# Substitutions at a nanobody interface with an NTF2-like protein

Target, a nuclear transport factor 2-like protein from Comatulida: MTAANPDPSQLLAQQFTGYFYEKFQSNREQLAPLFEETSTMTFEGACFKGREQIMAKLMSLPMNMQRILSTADCQALDNTFFIVFIVGQVKSDDDHPHGFAETFLLKNVNGQISIMNSFFRLILHNV

Starting binder, a nanobody (VHH): EVQLVESGGGLVQAGGSLRLSCVASGITIGKSLIAWYRQPPGNERDWVATIMFSQTQYADSVKGRFTVSRDNAKNTLYLQMNSLEPEDTATYYCWDFFNEIWGQGTLVTVSS

The predicted pose of the binder on its target:
């Protein structure tokens, strides 16, 4: 008996988050095509709408900001929409890592993935 | 209208190499989550490898021996299989996650 096959939705979660965090760290501007003009990002409570605003916010974050993924979960709502939930740690120049949670709502448009919504929150000691 | 067509299978001696192709039509392979599966004779399908964007994952049984790559201009996915073993004998399928479409498969036979 061969080992059980991985859950396809979990494969998506791992592949997408791996790509997103790699590009965020190494070539952040290449994330722009993942967002649509109707996409919305909530980052630490502030709302950014559309590709331009979202990318401006992402490009404003420290260049050496590194995310270390601890857990990524994915649920398929149907063949079109997928929710990815991430918990991990983020570290930058200050050497003190912080927990974070991030959620993506992904949309499949003819075999191409886009981010419809995202949420990012640092998990701080007194939050 | 979405189709995946595998090719490149055949008979090869243990220790040999083979490159499989999966040509897609009706979808753009570059942003899709595409996987290789294989079905050994008389057994269930086993996951082999997955690629999406620049990210790849491999089953432990093939890690280090198999490599997935993509040619976006030809809308084609490749599976480079090296150091083949008799247990790699199977029909190899490519699979598109988002459309849930399988190819027809290509048979690989590894002789001892």
């Amino acid at each position: 008996m061969t080992a059980a096959n991985p859950d396809p939705s979990q494969l998506l979660a791992q592949q997408f988050t791996g790509y997103f965090y790699e590009k965020f760290q190494s070539n952040r501007e290449q994330l722009a095509p993942l967002f649509e003009e109707t996409s919305t990002m909530t980052f630490e409570g502030a709302c950014f709408k559309g590709r331009e605003q979202i990318m401006a916010k992402l490009m404003s974050l420290p260049m050496n900001m590194q995310r270390i993924l601890s857990t990524a979960d994915c649920q398929a709502l149907d063949n079109t929409f997928f929710i990815v939930f991430i918990v991990g740690q983020v570290k930058s120049d200050d050497d003190h890592p912080h927990g974070f949670a991030e959620t993506f709502l992904l949309k499949n448009v003819n075999g191409q993935i886009s981010i419809m919504n995202s949420f990012f929150r640092l998990i701080l000691h007194n939050v | 209208e979405v189709q995946l067509v595998e090719s490149g299978g055949g008979l090869v001696q243990a220790g040999g190499s083979l490159r499989l192709s999966c040509v897609a039509s009706g979808i753009t392979i570059g942003k899709s989550l595409i996987a290789w599966y294989r079905q050994p004779p008389g057994n269930e399908r086993d996951w082999v490898a997955t690629i999406m964007f620049s990210q790849t994952q491999y089953a432990d049984s093939v890690k280090g021996r198999f490599t997935v790559s993509r040619d976006n201009a030809k809308n084609t996915l490749y599976l480079q299989m090296n150091s083949l073993e008799p247990e790699d004998t199977a029909t190899y399928y490519c699979w598109d996650f988002f459309n849930e479409i399988w190819g027809q498969g290509t048979l690989v036979t590894v002789s001892s």

The site centers on a target helix bearing P8, L11, L12, Q15 and Y19, beside strand residues F82, N108, Q112 and I113. All three binder CDRs reach it, while framework residues R45 and W47 meet the target's N-terminal loop. Numbering is sequential along each chain and follows no antibody scheme.

All structures and binding outcomes here are computed, not measured. Each trial modifies the incumbent, the best design so far, and is compared with it.

## The helix face and neighboring loops

Trial 1 makes L33M in CDR1, where the leucine rests against target L12. The complex is predicted to form more readily, and this variant becomes the incumbent. M33 keeps L12 and also reaches target L11 and Q15, probably because its longer, flexible chain fits along the helix.

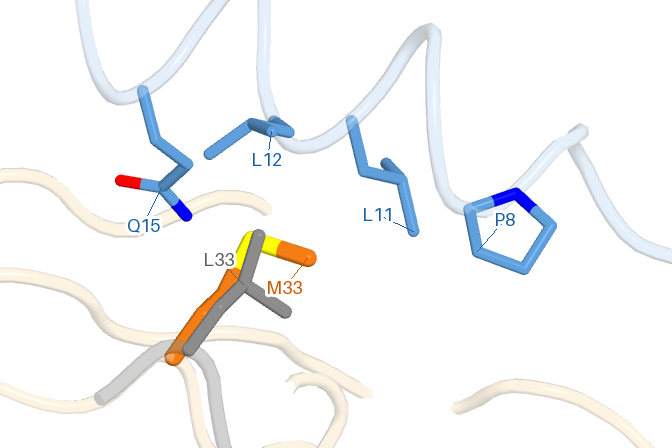
L33M near target P8, L11, L12 and Q15, with the old side chain gray, the new one orange and target residues blue. Dashes in these pictures mark polar contacts in a single prediction; only those that persist from model to model count as bonds in the text.

Trial 2 pairs T50L in CDR2 with W95F in CDR3. T50 lies against target Q15 and forms a backbone hydrogen bond with it, while W95 covers target P8. Predicted binding deteriorates sharply, and the incumbent stays. No reliable pose emerges; crowding at Q15 and reduced cover of P8 are both possible causes.

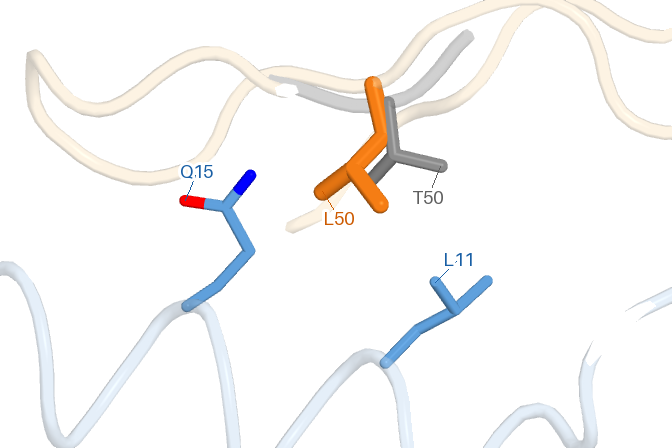
T50L near target L11 and Q15.

Trial 3 introduces G30E at a CDR1 position with no persistent target contact. The computed verdict is essentially no change, and the substitution is not kept. The glutamate also finds no partner, which probably explains the tolerance.

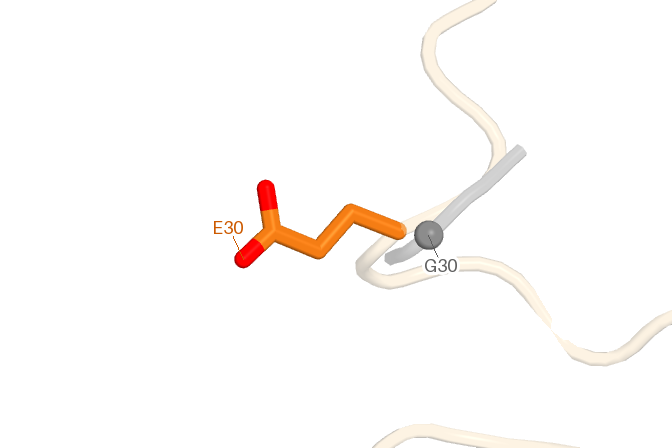
G30E, with no target residue close enough to draw.

Trial 4 combines S32Y, I51F and F98G. S32 and I51 only graze target G111 and Q15, respectively, whereas F98 in CDR3 nestles among target L12, F82, N108, G111 and I113. The set is predicted to disfavor complex formation strongly and is dropped. Y32 gains contacts with target N110 and G111, and F51 remains marginal, but G98 gives up nearly all the ring's packing. CDR2 also loses hydrogen bonds to target Q15 and E22. The vacated hydrophobic patch is a plausible cause, though not an isolated one.

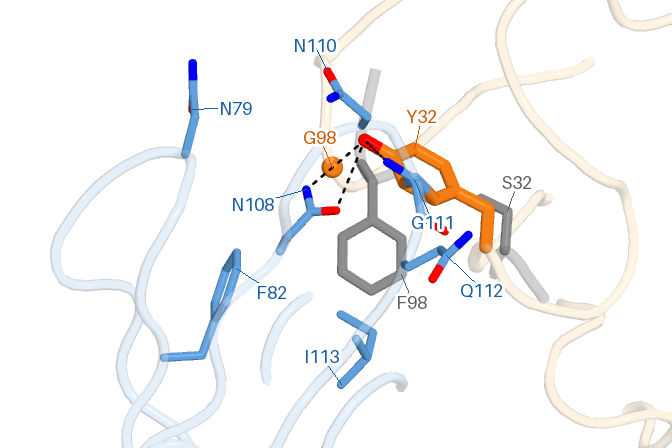
F98G and S32Y near target N79, F82, N108 and N110 to I113.

Trial 5 tests I51V alone, at the CDR2 residue that grazes target Q15. The modeled result is parity, so the incumbent stands. Valine stays just as peripheral, and a hydrogen bond gained between binder S32 and the target G111 backbone brings no evident benefit.

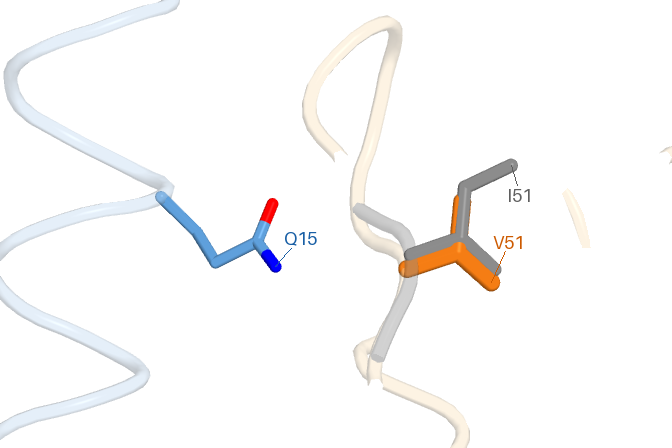
I51V near target Q15.

## CDR2 and the contacts around it

Trial 6 makes K31R, M52L and F53L. K31 lies against target Q112, M52 against L12, Q15 and I113, and F53 against Y19, L34 and I113. The variant is a stronger predicted binder and becomes the incumbent. R31 adds a hydrogen bond to the target P33 backbone, L52 trades I113 for F16, and L53 retains Y19 and L34. Binder S32 bonds to target G111, while S54 exchanges its bond to target E22 for packing on Y19. The leucines may fit this hydrophobic surface better, but credit cannot be divided among the three.

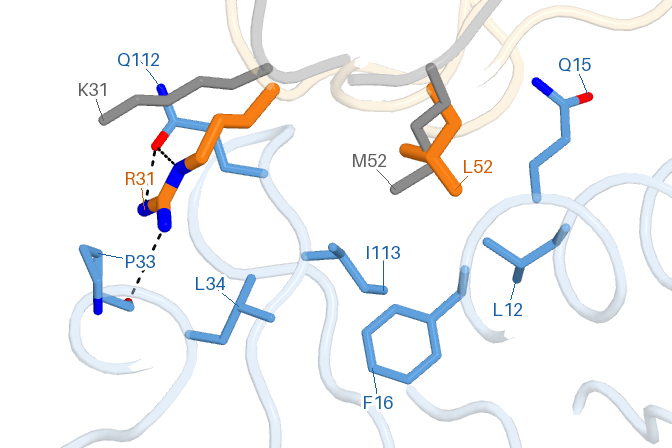
K31R and M52L near target L12, Q15, F16, P33, L34, Q112 and I113.

Trial 7 combines R31Y, L53R and E100K. R31 contacts target P33 and Q112, L53 sits on Y19 and L34, and E100 in CDR3 hydrogen-bonds to N79. The complex is predicted to form far less readily, and the set is discarded. The pose is unresolved, but placing a charge on a hydrophobic patch while altering two hydrogen-bonding side chains could explain the loss.

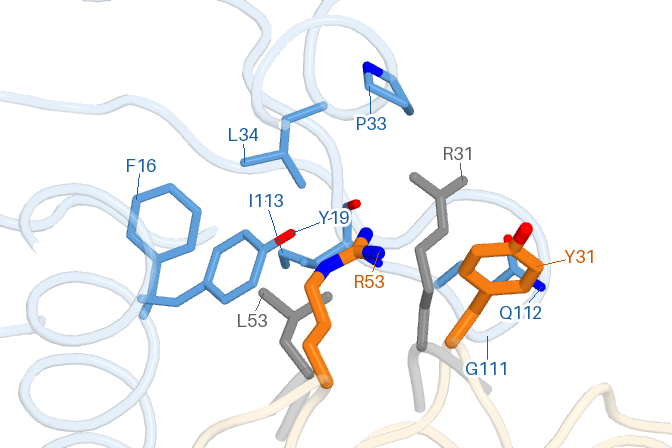
L53R and R31Y, laid onto the earlier design's pose, near target F16, Y19, P33, L34 and G111 to I113.

Trial 8 pairs L52W with S54Q. L52 contacts target L12, Q15 and F16, and S54 touches Y19. Computed binding deteriorates markedly, leaving the incumbent in place. W52 adds target I113, yet Q54 only brushes Y19 and K23, and binder R31 and S32 lose their bonds to the target backbone. The bulky indole may displace CDR1.

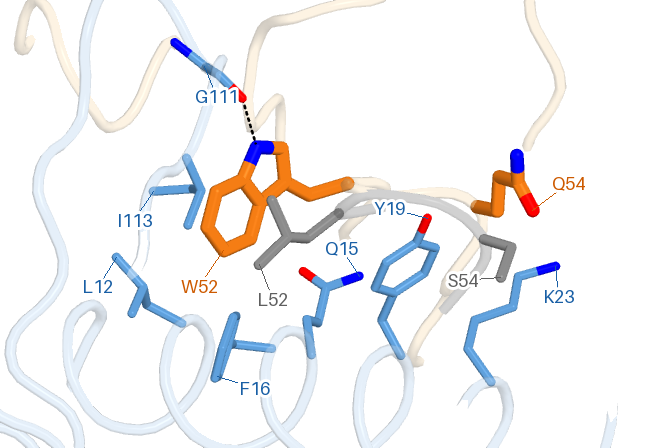
L52W and S54Q near target L12, Q15, F16, Y19, K23, G111 and I113.

## CDR3 and the target strands

Trial 9 introduces F98I and E100D. F98 packs against target F82, N108, G111 and I113, and both binder residues hydrogen-bond to target N79, F98 through its backbone. The predicted verdict is impairment, and neither is kept. I98 retains only N108 and I113, and D100 has no stable contact. Both replacements probably lack the necessary reach.

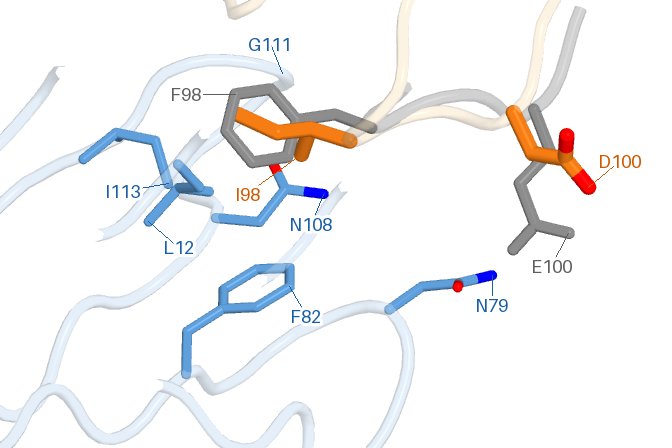
F98I and E100D near target L12, N79, F82, N108, G111 and I113.

Trial 10 pairs F98I with L53V, changing the ring beside target F82 and the leucine on target Y19 and L34. The pair is predicted to disfavor complex formation heavily and is rejected. No dependable pose is found. Since the loss exceeds that of trial 9, shortening residue 53 may add a penalty of its own.

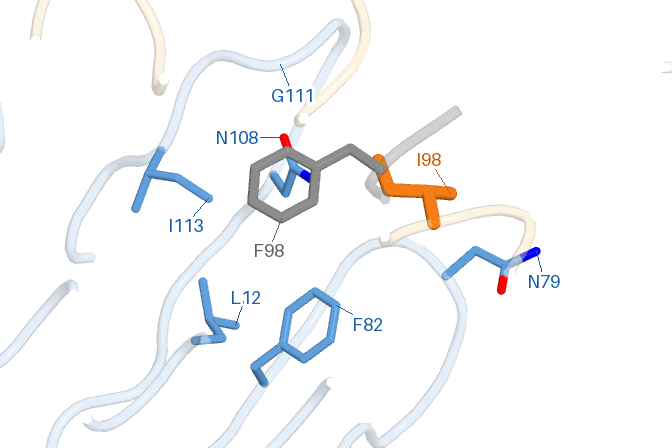
F98I near target L12, N79, F82, N108, G111 and I113.

## CDR1 and CDR2 along the helix

Trial 11 makes L52H, S54F and Q55W. L52 contacts target L12, Q15 and F16, and S54 touches Y19. Q55 lies along target Q15, G18 and Y19, with hydrogen bonds to Q15 and E22. The modeled result is a large loss, and the incumbent remains. Without a credible pose the cause is uncertain, though three new rings may overcrowd the loop.

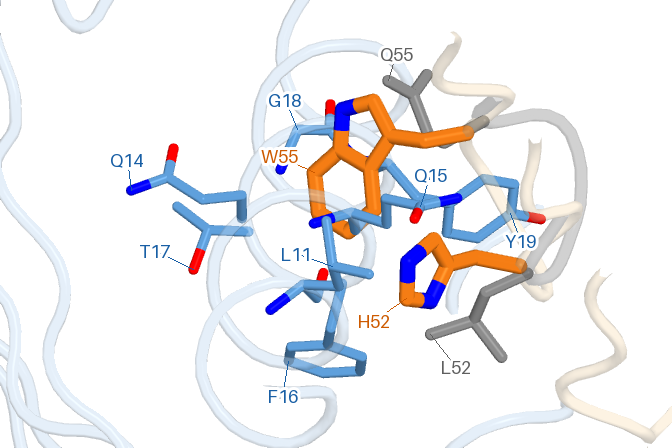
Q55W and L52H, laid onto the earlier design's pose, near target L11 and Q14 to Y19.

Trial 12 pairs I29L with G30E, at CDR1 positions that make no lasting target contact. The variant is a stronger predicted binder and becomes the incumbent. Neither new residue engages the target, but binder T28 and S32 gain hydrogen bonds to target Q112, and R31 pairs backbone to backbone with target I113. A reshaped loop is the likely explanation. G30E alone was neutral in an earlier background, which suggests a role for I29L without isolating it.

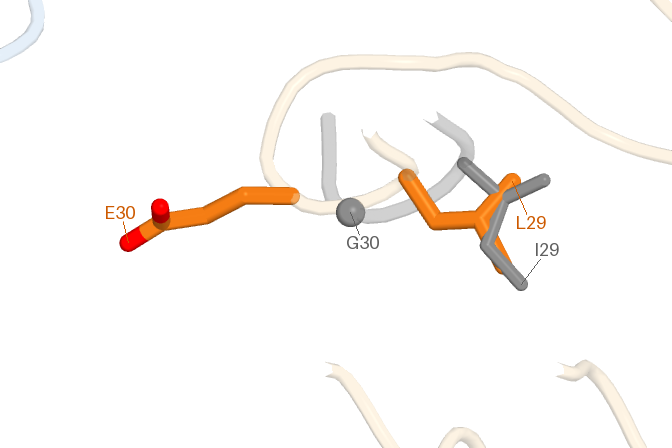
G30E and I29L, with no target residue close enough to draw.

Trial 13 makes M33G, where the methionine lies on target L11 and L12. The complex is predicted to form much less readily, and M33 is retained. The model settles on no clear pose. Glycine presumably leaves the two leucines uncovered and may also loosen the binder's backbone.

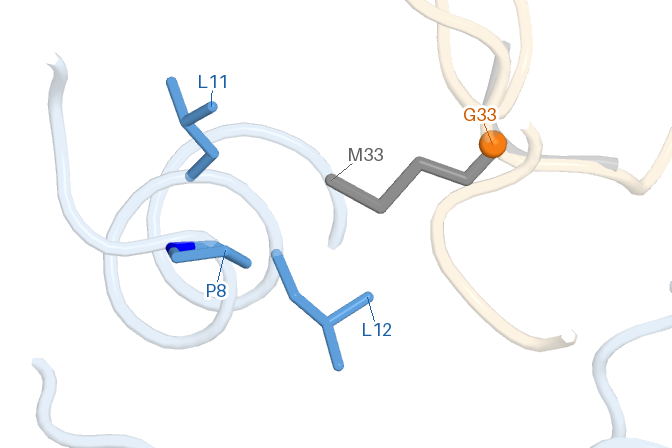
M33G near target P8, L11 and L12.

Trial 14 combines M33Y, S54I and T56S. M33 covers target L11 and L12, S54 touches Y19, and T56 grazes Q15. Predicted binding deteriorates steeply, and the set is dropped. Y33 keeps both leucines and hydrogen-bonds to the target backbone at P8 and L12, while I54 and S56 contact what their predecessors did. Binder S32 loses its bonds to target G111 and Q112. These contacts do not readily explain so large a loss.

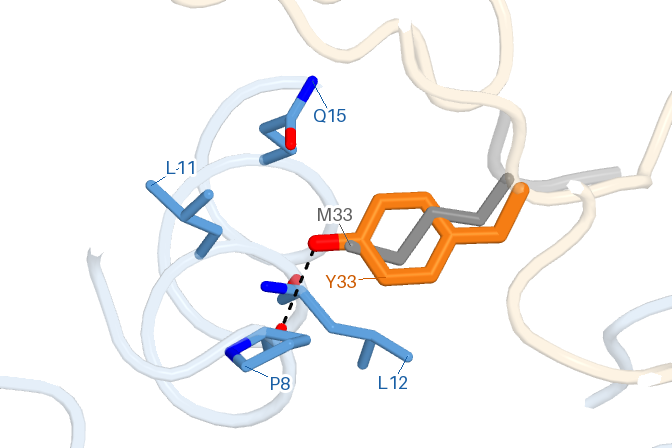
M33Y near target P8, L11, L12 and Q15.

Trial 15 introduces R31Y, T50K and L53W. R31 hydrogen-bonds to target Q112 and I113, T50 bonds to and packs against Q15, and L53 rests on Y19 and L34. The computed verdict is severe impairment, so the incumbent holds. No trustworthy pose results; the arginine's side-chain bond is forfeited, and the larger residues at 50 and 53 may not fit.

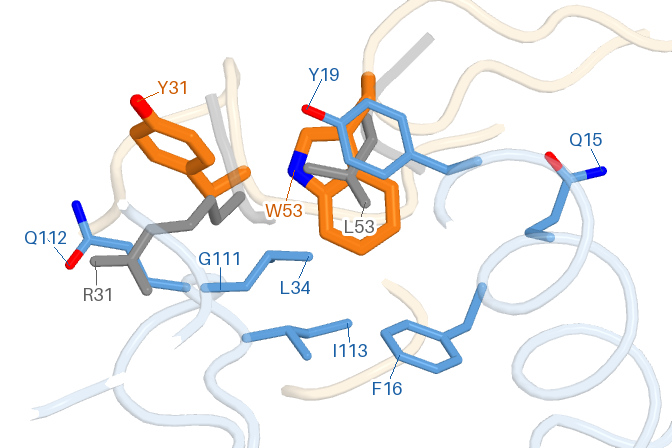
R31Y and L53W near target Q15, F16, Y19, L34 and G111 to I113.

Trial 16 combines S54A, Q55Y and F97N. S54 touches target Y19, Q55 spans Q15, G18, Y19 and E22, and F97 in CDR3 covers P8 and F82. The set is predicted to disfavor complex formation strongly and is not kept. A54 loses contact, while Y55 preserves the glutamine's partners and adds a bond to the target G18 backbone. N97 makes only a backbone bond to target N79, and binder T50, L52 and W95 each lose packing. Removal of the ring at 97 is a plausible cause.

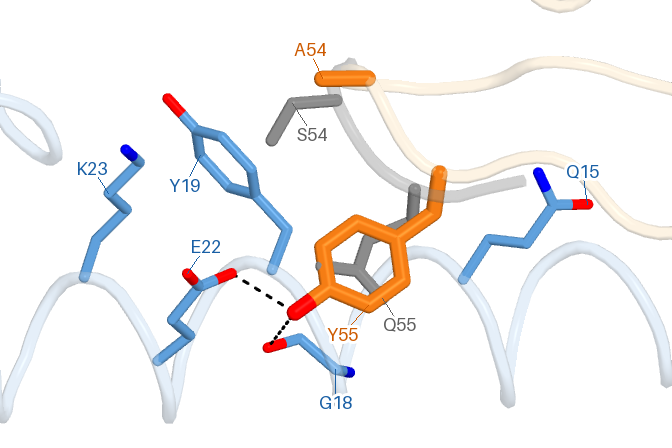
Q55Y and S54A near target Q15, G18, Y19, E22 and K23.

Trial 17 tests S54A alone, replacing the serine beside target Y19. The modeled result is parity, and the incumbent is retained. The Y19 contact disappears, as do the bonds from binder S32 to target G111 and Q112, so these appear dispensable. The loss in trial 16 therefore probably stems from Q55Y, F97N or both.

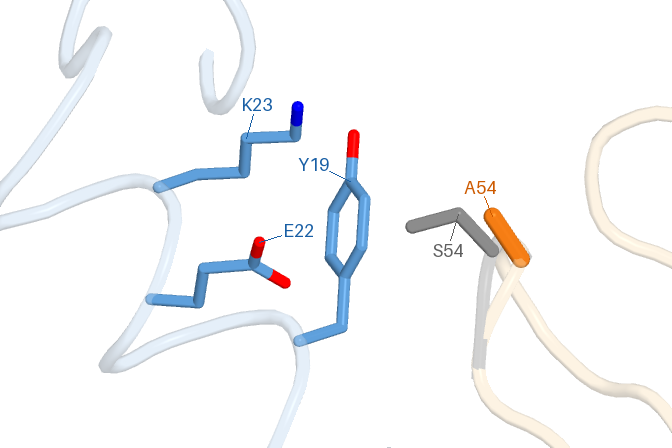
S54A near target Y19, E22 and K23.

## The assembled interface

The best design comes from trial 12 and carries I29L, G30E, K31R, L33M, M52L and F53L. It is predicted to bind far better than the start, with a confidently modeled interface.

Its sequence: EVQLVESGGGLVQAGGSLRLSCVASGITLERSMIAWYRQPPGNERDWVATILLSQTQYADSVKGRFTVSRDNAKNTLYLQMNSLEPEDTATYYCWDFFNEIWGQGTLVTVSS

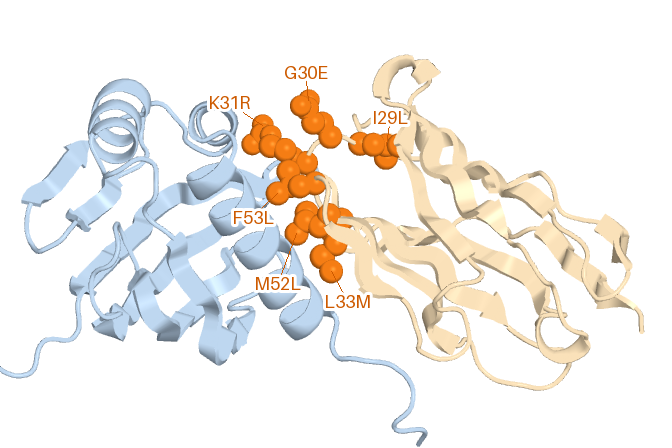
The whole final complex, with the target pale blue, the binder pale orange and side chains that differ from the start as orange spheres.

The predictions favor aliphatic side chains of moderate size along the target helix: methionine at binder 33 against L11 and L12, leucine at 52 against L12, Q15 and F16, and leucine at 53 against Y19 and L34. They also favor keeping the CDR3 aromatics W95, F97 and F98 over target P8, F82 and I113. Only position 33 is tested singly among these.

Around this core, the favored design has hydrogen-bonding residues: binder T28 and R31 at target Q112 and I113, T50 and Q55 at Q15 and E22, and E100 at N79. L29 and E30 appear to help indirectly, through the shape of CDR1. Small changes at binder 51 and 54 are tolerated.

The predictions argue against glycine at 33 and, less directly, against shrinking 97 or 98, placing rings at 52, enlarging 50, or putting charge at 53. Extra hydrogen bonds alone do not signal better predicted binding.